Engineer: The target is a coenzyme Q-binding COQ10 START domain protein from Gammaproteobacteria, with this sequence: MTTITRSALVKFTPQQMFDLVNDVEAYPAFLPWCRDSRIISQNDQIICAALDIAKGGIHHEFSTRNVLTAGEAIRIELIDGPFRHLEGFWQFSPIGADSGCRVQLDMDFEFSTRLLDLALGPVFTQISGSLVEAFCKRAREIYG

The starting design is a 64-residue minibinder: QISPALAAMLRSPRAARKYRQMLRTFDGDDEEAPFVIFDERDPELADLMEADIAERARRRRRRQ

Structure prediction before any mutation:
């Protein structure tokens, strides 16, 4: 099982950072590993989405159920993919009374077979470990 | 003005670099100042820096 913990302190609001992470359809525009994204279903509380990862000659699709607490959190649950287990939790919290935000990502995942772990493990670990920074860079591009 | 706990952690060059970056981000007007990233190697540092940012923001508001 692989555990990823990343956080950032940014000078953007929790709502701004939540909106960036929640805009799954924008992912291919700025995440090089994300070849395509699509919404399976969506309402104010839940987004079900599929992501097509393409990195280092590796192509795999997986889908997640994202449970939303608007402007505060996104809980990521696996629907389908090469995983025995995949969970994620984004948190966005204000820094005092300022317009700043603490962004936190916690992810846990395990691939369904040893062969998949050997093939996909290093790539997905790298992708997952870079997510917080990628969104922070995007926030600067969009809101800065 | 820095908490004793934060001051102790800043003896590390890595932590000191992150703190300087944090100051550029939150105290500066420089739009080129980035964000500050933390991982599992920095379990308490993010908390201490977050508290420092909040205190510095509170002081700025009182001076206005």
């Amino acid at each position: 099982m692989t555990t990823i913990t990343r956080s950032a302190l940014v000078k953007f609001t929790p709502q701004q950072m939540f909106d960036l992470v929640n805009d799954v359809e924008a992912y291919p525009a700025f995440l090089p590993w994300c070849r395509d994204s699509r919404i399976i279903s969506q309402n104010d509380q839940i987004i079900c989405a599929a992501l097509d990862i393409a990195k280092g000659g590796i192509h795999h699709e997986f889908s997640t159920r994202n449970v939303l607490t608007a402007g505060e959190a996104i809980r990521i649950e696996l629907i389908d993919g090469p995983f025995r287990h995949l969970e994620g939790f984004w948190q966005f919290s204000p820094i005092g009374a300022d317009s700043g935000c603490r962004v936190q990502l916690d992810m846990d995942f395990e691939f369904s077979t040893r062969l998949l772990d050997l093939a996909l493990g290093p790539v997905f670990t790298q992708i997952s470990g870079s997510l917080v920074e990628a969104f922070c860079k995007r926030a600067r591009e969009i809101y800065g | 003005q820095i908490s004793p706990a934060l001051a102790a952690m800043l003896r590390s060059p890595r932590a000191a670099r992150k703190y300087r970056q944090m100051l550029r981000t939150f105290d500066g007007d420089d739009e080129e100042a980035p964000f500050v990233i933390f991982d599992e190697r920095d379990p308490e540092l993010a908390d201490l820096m977050e508290a420092d940012i909040a205190e510095r923001a509170r002081r700025r508001r009182r001076r206005q």

How does it sit?

Analyst: None of these binders has been made or tested; structures and outcomes alike are computed. The binder's strand, Phe35 to Phe38, pairs with the target's strand at Ser7 and Leu9. Its second and third helices cover target Leu9 and Ile95, while its acidic residues reach target Arg6 and Arg102.

Engineer: Binder Ala46, in the third helix, only grazes target Ser7, Leu9 and Arg102. Judge the A46V mutant: does binding drop?

Analyst: No, predicted binding climbs, making this the working design. Valine rests against target Leu9 and Arg102, probably filling space that alanine leaves open.

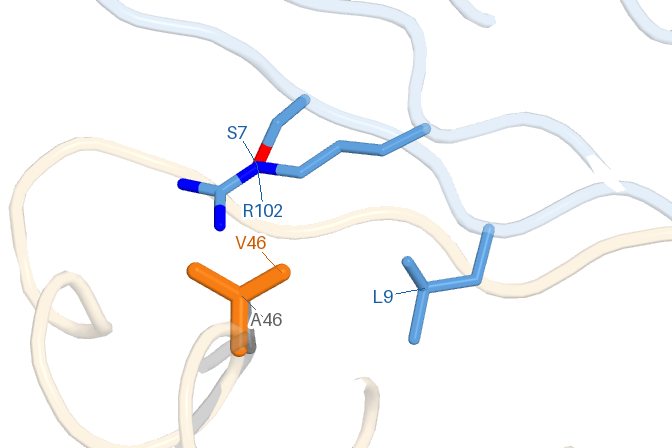
A46V beside target Ser7, Leu9 and Arg102, with the old side chain gray, the new one orange and target residues blue. Here and below, any dashes link polar atoms that lie close in one sampled model; only those that persist from model to model count as bonds in the text.

Engineer: Binder Phe35 lies against target Val10, Glu133, Cys136 and Lys137, and loop residue Glu40 bonds to target Thr5 and Arg6. What happens with F35D+E40N+V46D, which also replaces that valine?

Analyst: Predicted binding gets much weaker, and no reliable pose emerges. Charges in two nonpolar contacts are a plausible cause, though the swaps can't be separated.

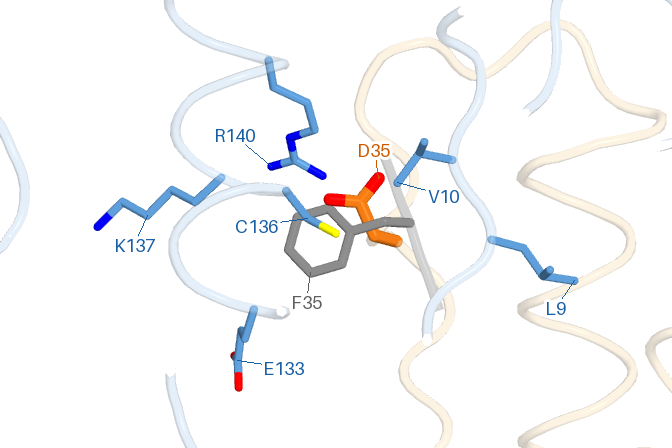
F35D near target Val10, Glu133, Cys136 and Lys137.

Engineer: Binder Phe38 covers target Ser7 and Leu9. Glu50, in the third helix, touches target Ile95 and forms a salt bridge with Arg102. After F38N+E50D, how well does it bind?

Analyst: Probably far less well, with no dependable placement in the prediction. Losing the ring and shortening the acid may strip packing from both strand and helix.

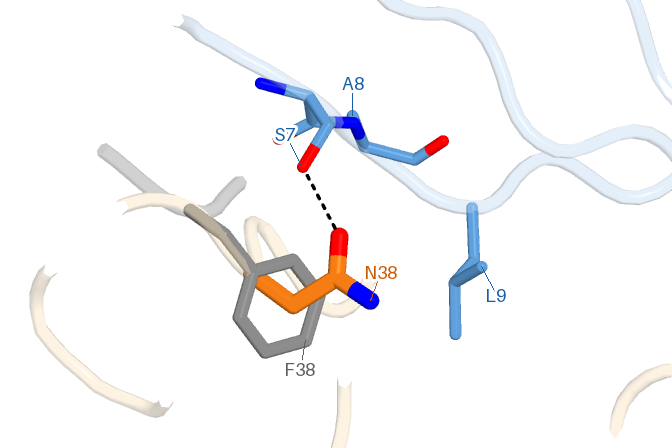
F38N beside target Ser7, Ala8 and Leu9.

Engineer: Suppose E50P alone replaces that glutamate facing target Ile95 and Arg102. What happens?

Analyst: Binding would be expected to weaken sharply, and the pose is uncertain. Proline lacks a backbone NH and likely disrupts the helix.

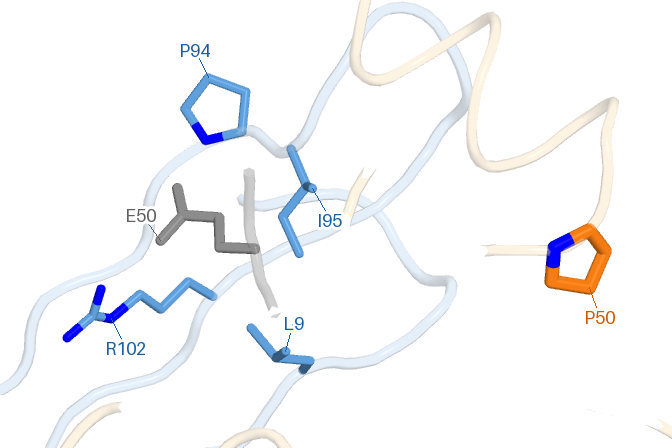
E50P overlaid on the earlier pose, near target Ile95 and Arg102.

Engineer: Binder Ile37, on the strand, meets target Val132 and Glu133. Is I37Y+E50Y, again replacing Glu50, an upgrade or a downgrade?

Analyst: Neither; a predicted sideways move, so the working design stays. Binder Tyr37 keeps only target Glu133. Tyr50 spreads over target Leu9, Ser93, Pro94, Ile95 and Arg102 and hydrogen-bonds to Pro94's backbone, perhaps offsetting the lost salt bridge.

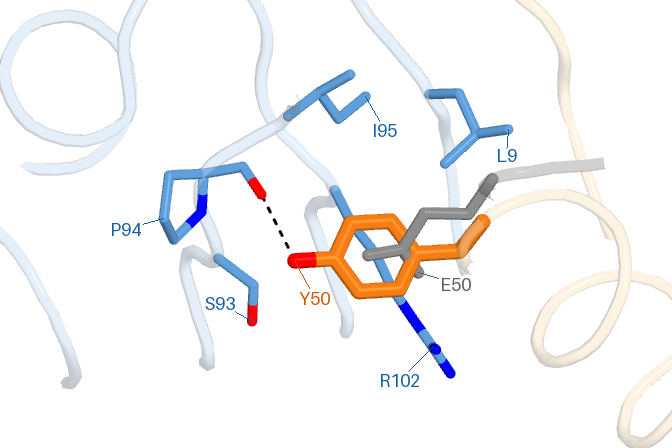
E50Y among target Leu9, Pro94, Ile95 and Arg102.

Engineer: Binder loop residue Glu32 brushes target Arg140, and Phe35 sits between target Val10 and the helix bearing Cys136. Judge E32D+F35Y: does binding drop?

Analyst: No, it is predicted to climb, and both swaps are kept. Asp32 remains peripheral, while Tyr35 hydrogen-bonds to target Arg140 and the Cys136 backbone. Those bonds may help here, but neither swap is isolated.

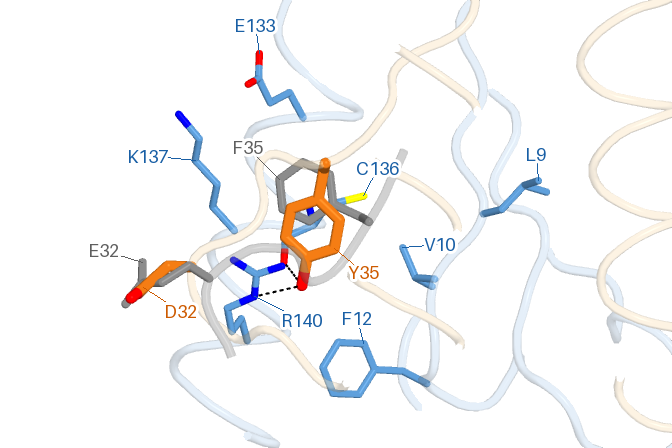
E32D+F35Y near target Val10, Cys136 and Arg140.

Engineer: Binder Phe26, in the second helix, contacts target Leu9, Val10, Lys11 and Ile95. In the third, Ile53 meets target Leu9 and Ile95, and Ala54 skims Ile95 and Gly96. What if we go with F26N+I53N+A54H?

Analyst: Computed binding gets far weaker, without a trustworthy pose. The polar replacements probably dismantle a hydrophobic cluster.

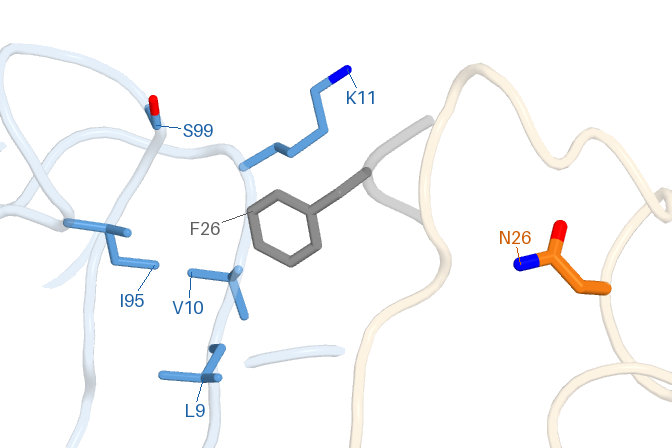
F26N overlaid on the earlier pose, near target Leu9, Lys11 and Ile95.

Engineer: In the binder's loop, Glu31 has a backbone hydrogen bond to target Arg140, and Pro34 has no lasting contact. Ala54 still skims target Ile95. After E31P+P34S+A54V, how well does it bind?

Analyst: Better, by the prediction, and this becomes the working design. Ser34 pairs backbones with target Lys11 and touches Phe12, Pro31 grazes Lys11, and Val54 meets target Ile95. Binder Ala33 and Tyr35 trade their bonds to target Arg140 for Lys11 and Glu133, respectively. Removing Pro34 frees a backbone NH, which may extend the strand pairing, though all three swaps could contribute.

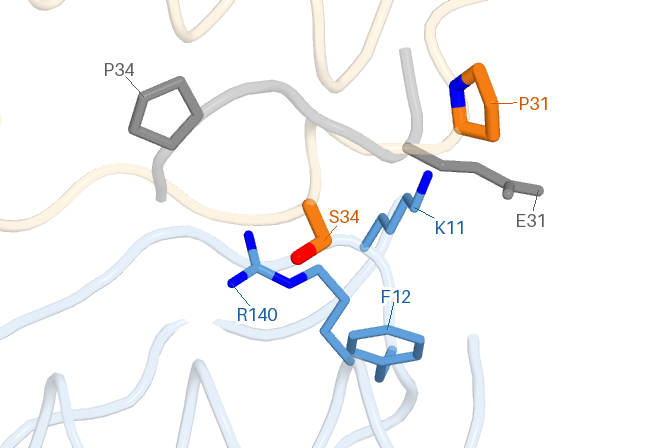
E31P+P34S near target Lys11, Phe12 and Arg140, with the old binder overlaid on the new pose.

Engineer: Binder Phe38 pairs with target Ser7 and covers Leu9, while loop residue Asp39 touches target Arg6. Suppose we introduce F38I+D39L?

Analyst: Modelled binding would weaken greatly. Ile38 keeps target Leu9 but loses the Ser7 backbone bond, and Leu39 turns to target Val132 and Glu133. This end of the strand seems to come unpaired.

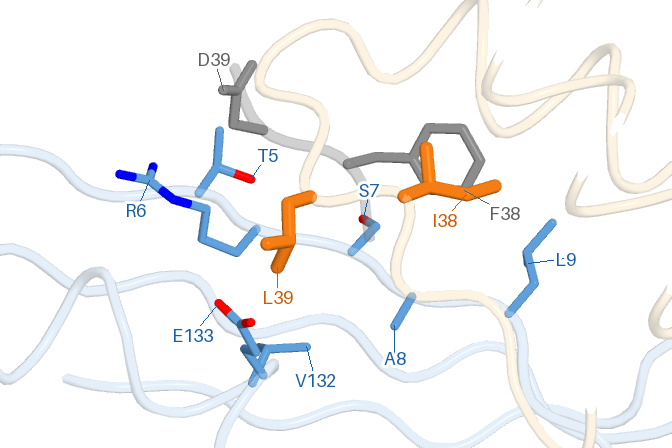
F38I+D39L among target Arg6, Ser7, Leu9, Val132 and Glu133.

Engineer: Binder Ser3, near the N-terminus, has no stable contact. Tyr35 hydrogen-bonds to target Glu133, and Val46 touches target Leu9 and Arg102. Is S3E+Y35F+V46A an upgrade or a downgrade?

Analyst: A large predicted downgrade. Glu3 stays unengaged, Phe35 lacks the hydrogen bond, Ala46 hardly reaches the target, and the binder's loop loses contacts with target Lys11 and Phe12. Several losses may add up.

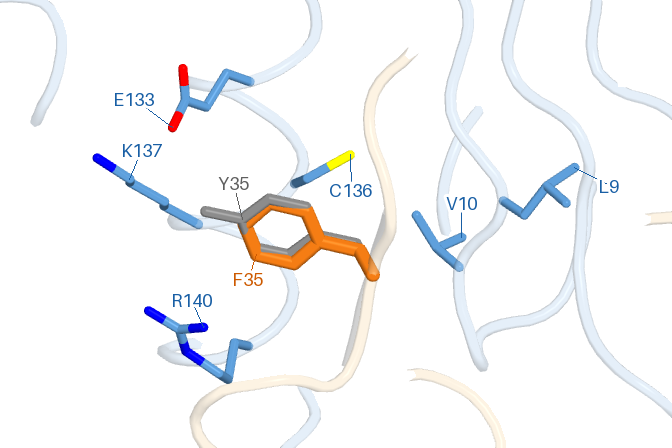
Y35F beside target Val10, Glu133, Cys136 and Lys137.

Engineer: Binder Ser34 holds target Lys11 and Phe12, with Val46 on target Leu9 and Arg102. Judge the S34D+V46A mutant: does binding drop?

Analyst: Yes, it drops in the prediction. Asp34 leaves its partners for a salt bridge with target Arg140, which apparently can't repay the lost backbone pairing and valine packing.

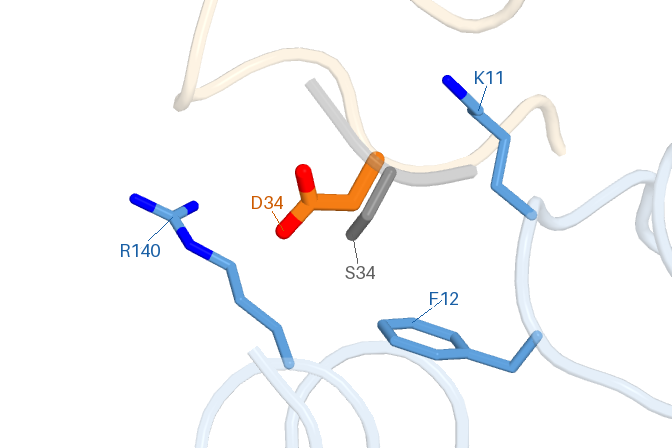
S34D near target Lys11, Phe12 and Arg140.

Engineer: Binder Ala33 has a backbone bond to target Lys11, and Ile53 covers target Leu9 and Ile95. What happens with A33T+I53A?

Analyst: Modelled binding gets much weaker. Thr33 merely brushes target Arg140, and Ala53 scarcely reaches target Ile95. A hydrophobic gap and a loosened loop could both matter.

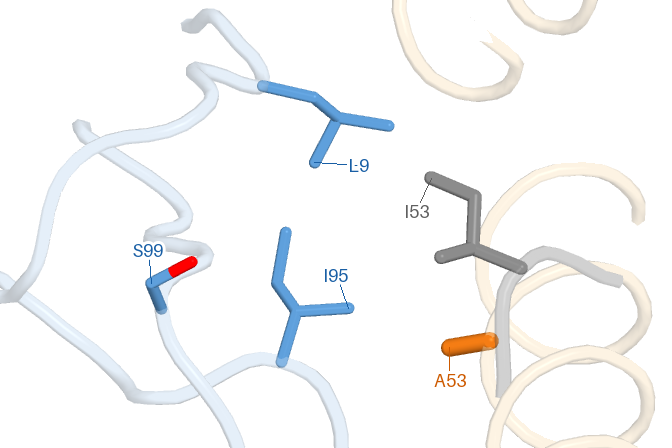
I53A beside target Leu9 and Ile95.

Engineer: Binder Arg24, in the second helix, has no regular target partner, while Ile37 touches target Val132 and Glu133. After R24A+I37V, how well does it bind?

Analyst: It is expected to bind about as well as before, so neither swap is kept. Ala24 is also unengaged, and Val37 gives up target Val132, suggesting that contact matters little.

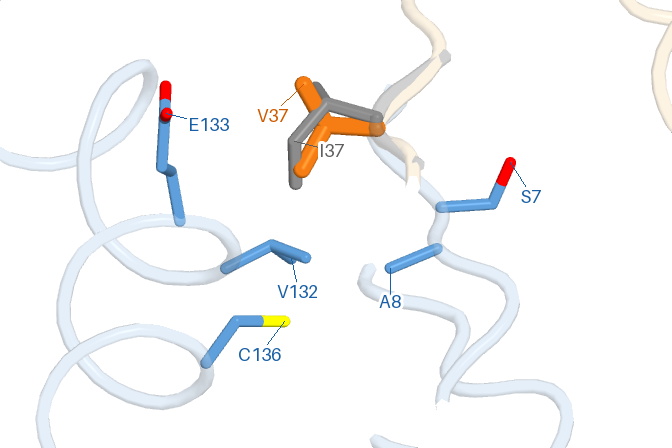
I37V near target Val132 and Glu133.

Engineer: Binder Ser34 pairs with target Lys11. Past the strand, Asp39 touches target Arg6, and Glu40 bonds to target Thr5 and Arg6. Suppose we introduce S34Y+D39Q+E40H. What happens?

Analyst: Predicted binding would weaken. Tyr34 keeps the pairing and meets target Phe12, Arg140 and Gly144, and Gln39 stays on target Arg6, but His40 only grazes target Thr5. Losing Glu40's salt bridge and backbone bond may be costly, though binder Ala33 and Tyr35 also lose hydrogen bonds.

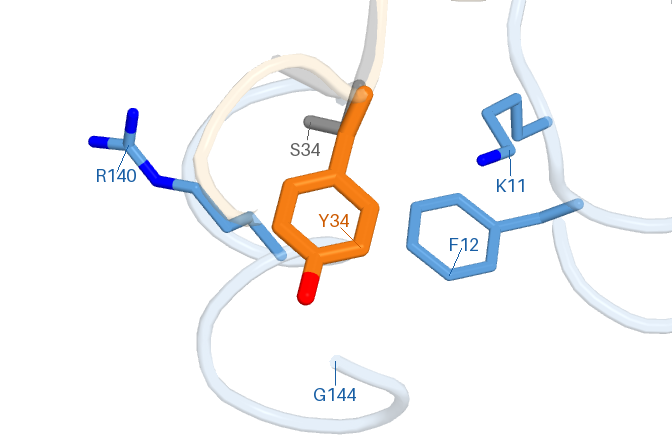
S34Y near target Lys11, Phe12, Arg140 and Gly144.

Engineer: On the binder's strand, Tyr35 and Ile37 both contact target Glu133. Is the Y35F+I37V mutant an upgrade or a downgrade?

Analyst: Neither; a computed sideways move, and the working design stands. Phe35 loses the hydrogen bond but keeps the ring's contacts, and Val37 still meets target Glu133. Here the ring appears to matter more than its hydroxyl.

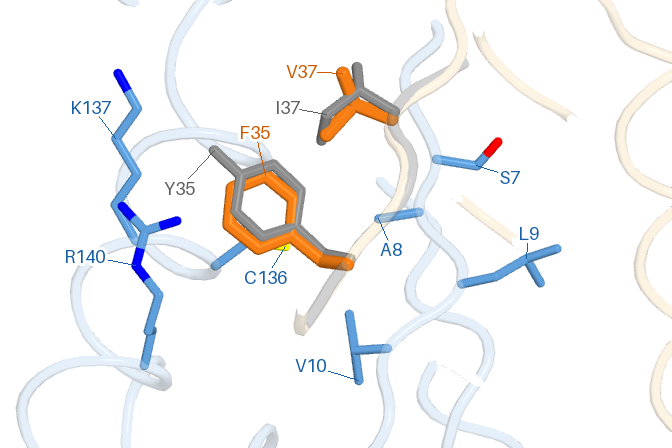
Y35F+I37V near target Ala8, Val10, Cys136 and Lys137.

Engineer: Binder Val36 pairs backbones with target Leu9, while Ile37 meets target Val132 and Glu133. Judge the V36I+I37V mutant: does binding drop?

Analyst: No, predicted binding holds steady, and neither swap is kept. Ile36 makes the same bond, and Val37 retains target Glu133. Both side chains are beta-branched, which probably keeps the strand in shape.

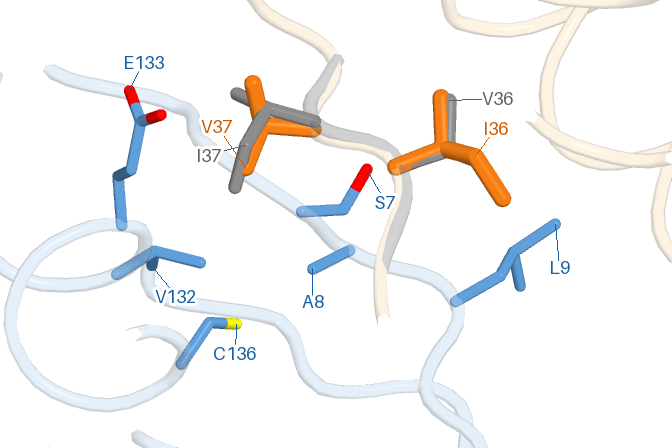
V36I+I37V beside target Leu9, Val132 and Glu133.

Engineer: Binder Ala33 bonds through its backbone to target Lys11, and Val46 rests on target Leu9 and Arg102. What happens if we go with A33V+V46A?

Analyst: Computed binding gets weaker. Val33 loses its hold on the target, binder Ser34 stops packing against target Lys11, and Ala46 makes only glancing contact. A disturbed loop and a reopened gap may share the blame.

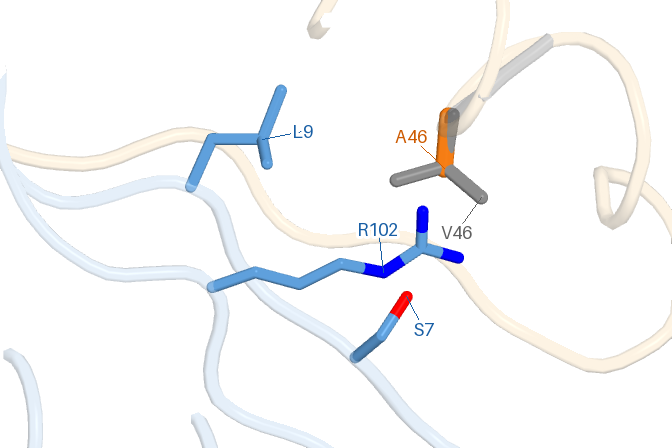
V46A beside target Ser7, Leu9 and Arg102.

Engineer: Binder Phe26 nestles among target Leu9, Val10, Lys11 and Ile95. After F26L alone, how well does it bind?

Analyst: Far less well, according to the prediction. Leu26 finds no lasting contact, and binder Ala33 and Ser34 lose contacts with target Lys11. Being hydrophobic seems insufficient; the ring probably fills this spot and steadies the loop.

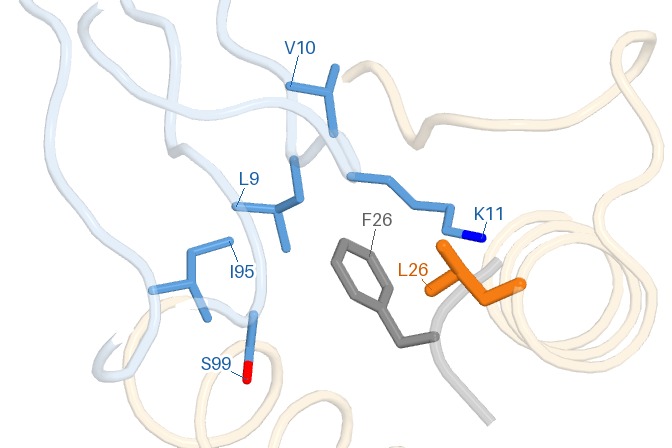
F26L near target Leu9, Val10, Lys11 and Ile95.

Engineer: Which design comes out best?

Analyst: The one carrying E31P+E32D+P34S+F35Y+A46V+A54V. It has a confidently modelled interface and is predicted to bind far better than the start: QISPALAAMLRSPRAARKYRQMLRTFDGDDPDASYVIFDERDPELVDLMEADIVERARRRRRRQ

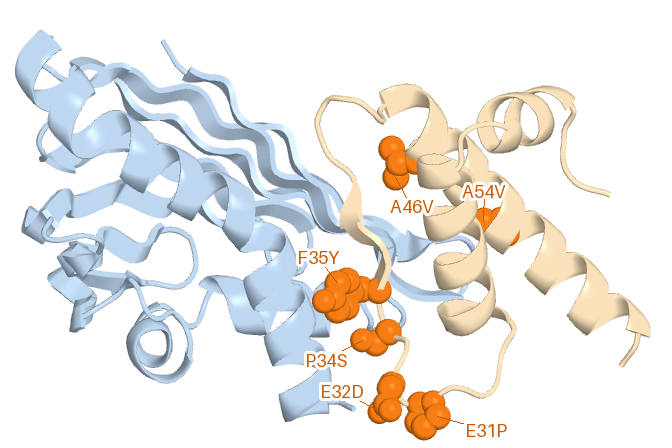
The final complex, with the target pale blue, the binder pale orange and side chains that differ from the start as orange spheres.

Engineer: What does this target want from a binder?

Analyst: The predictions favor backbone pairing along target Thr5 to Lys11, backed by a hydrophobic cover over target Leu9 and Ile95. In the binder, the clearest evidence supports phenylalanine at 26 and valine at 46. Combined swaps also point to aromatic rings at 35 and 38, branched nonpolar side chains at 53 and perhaps 54, small Ala33 and Ser34 in the loop, and an acid at 40 facing target Arg6. Binder positions 36 and 37 accept valine or isoleucine, and 50 appears to take glutamate or tyrosine. The predictions disfavor proline at 50, shrinking the hydrophobic contacts or making them strongly polar, and loop swaps that let go of target Lys11.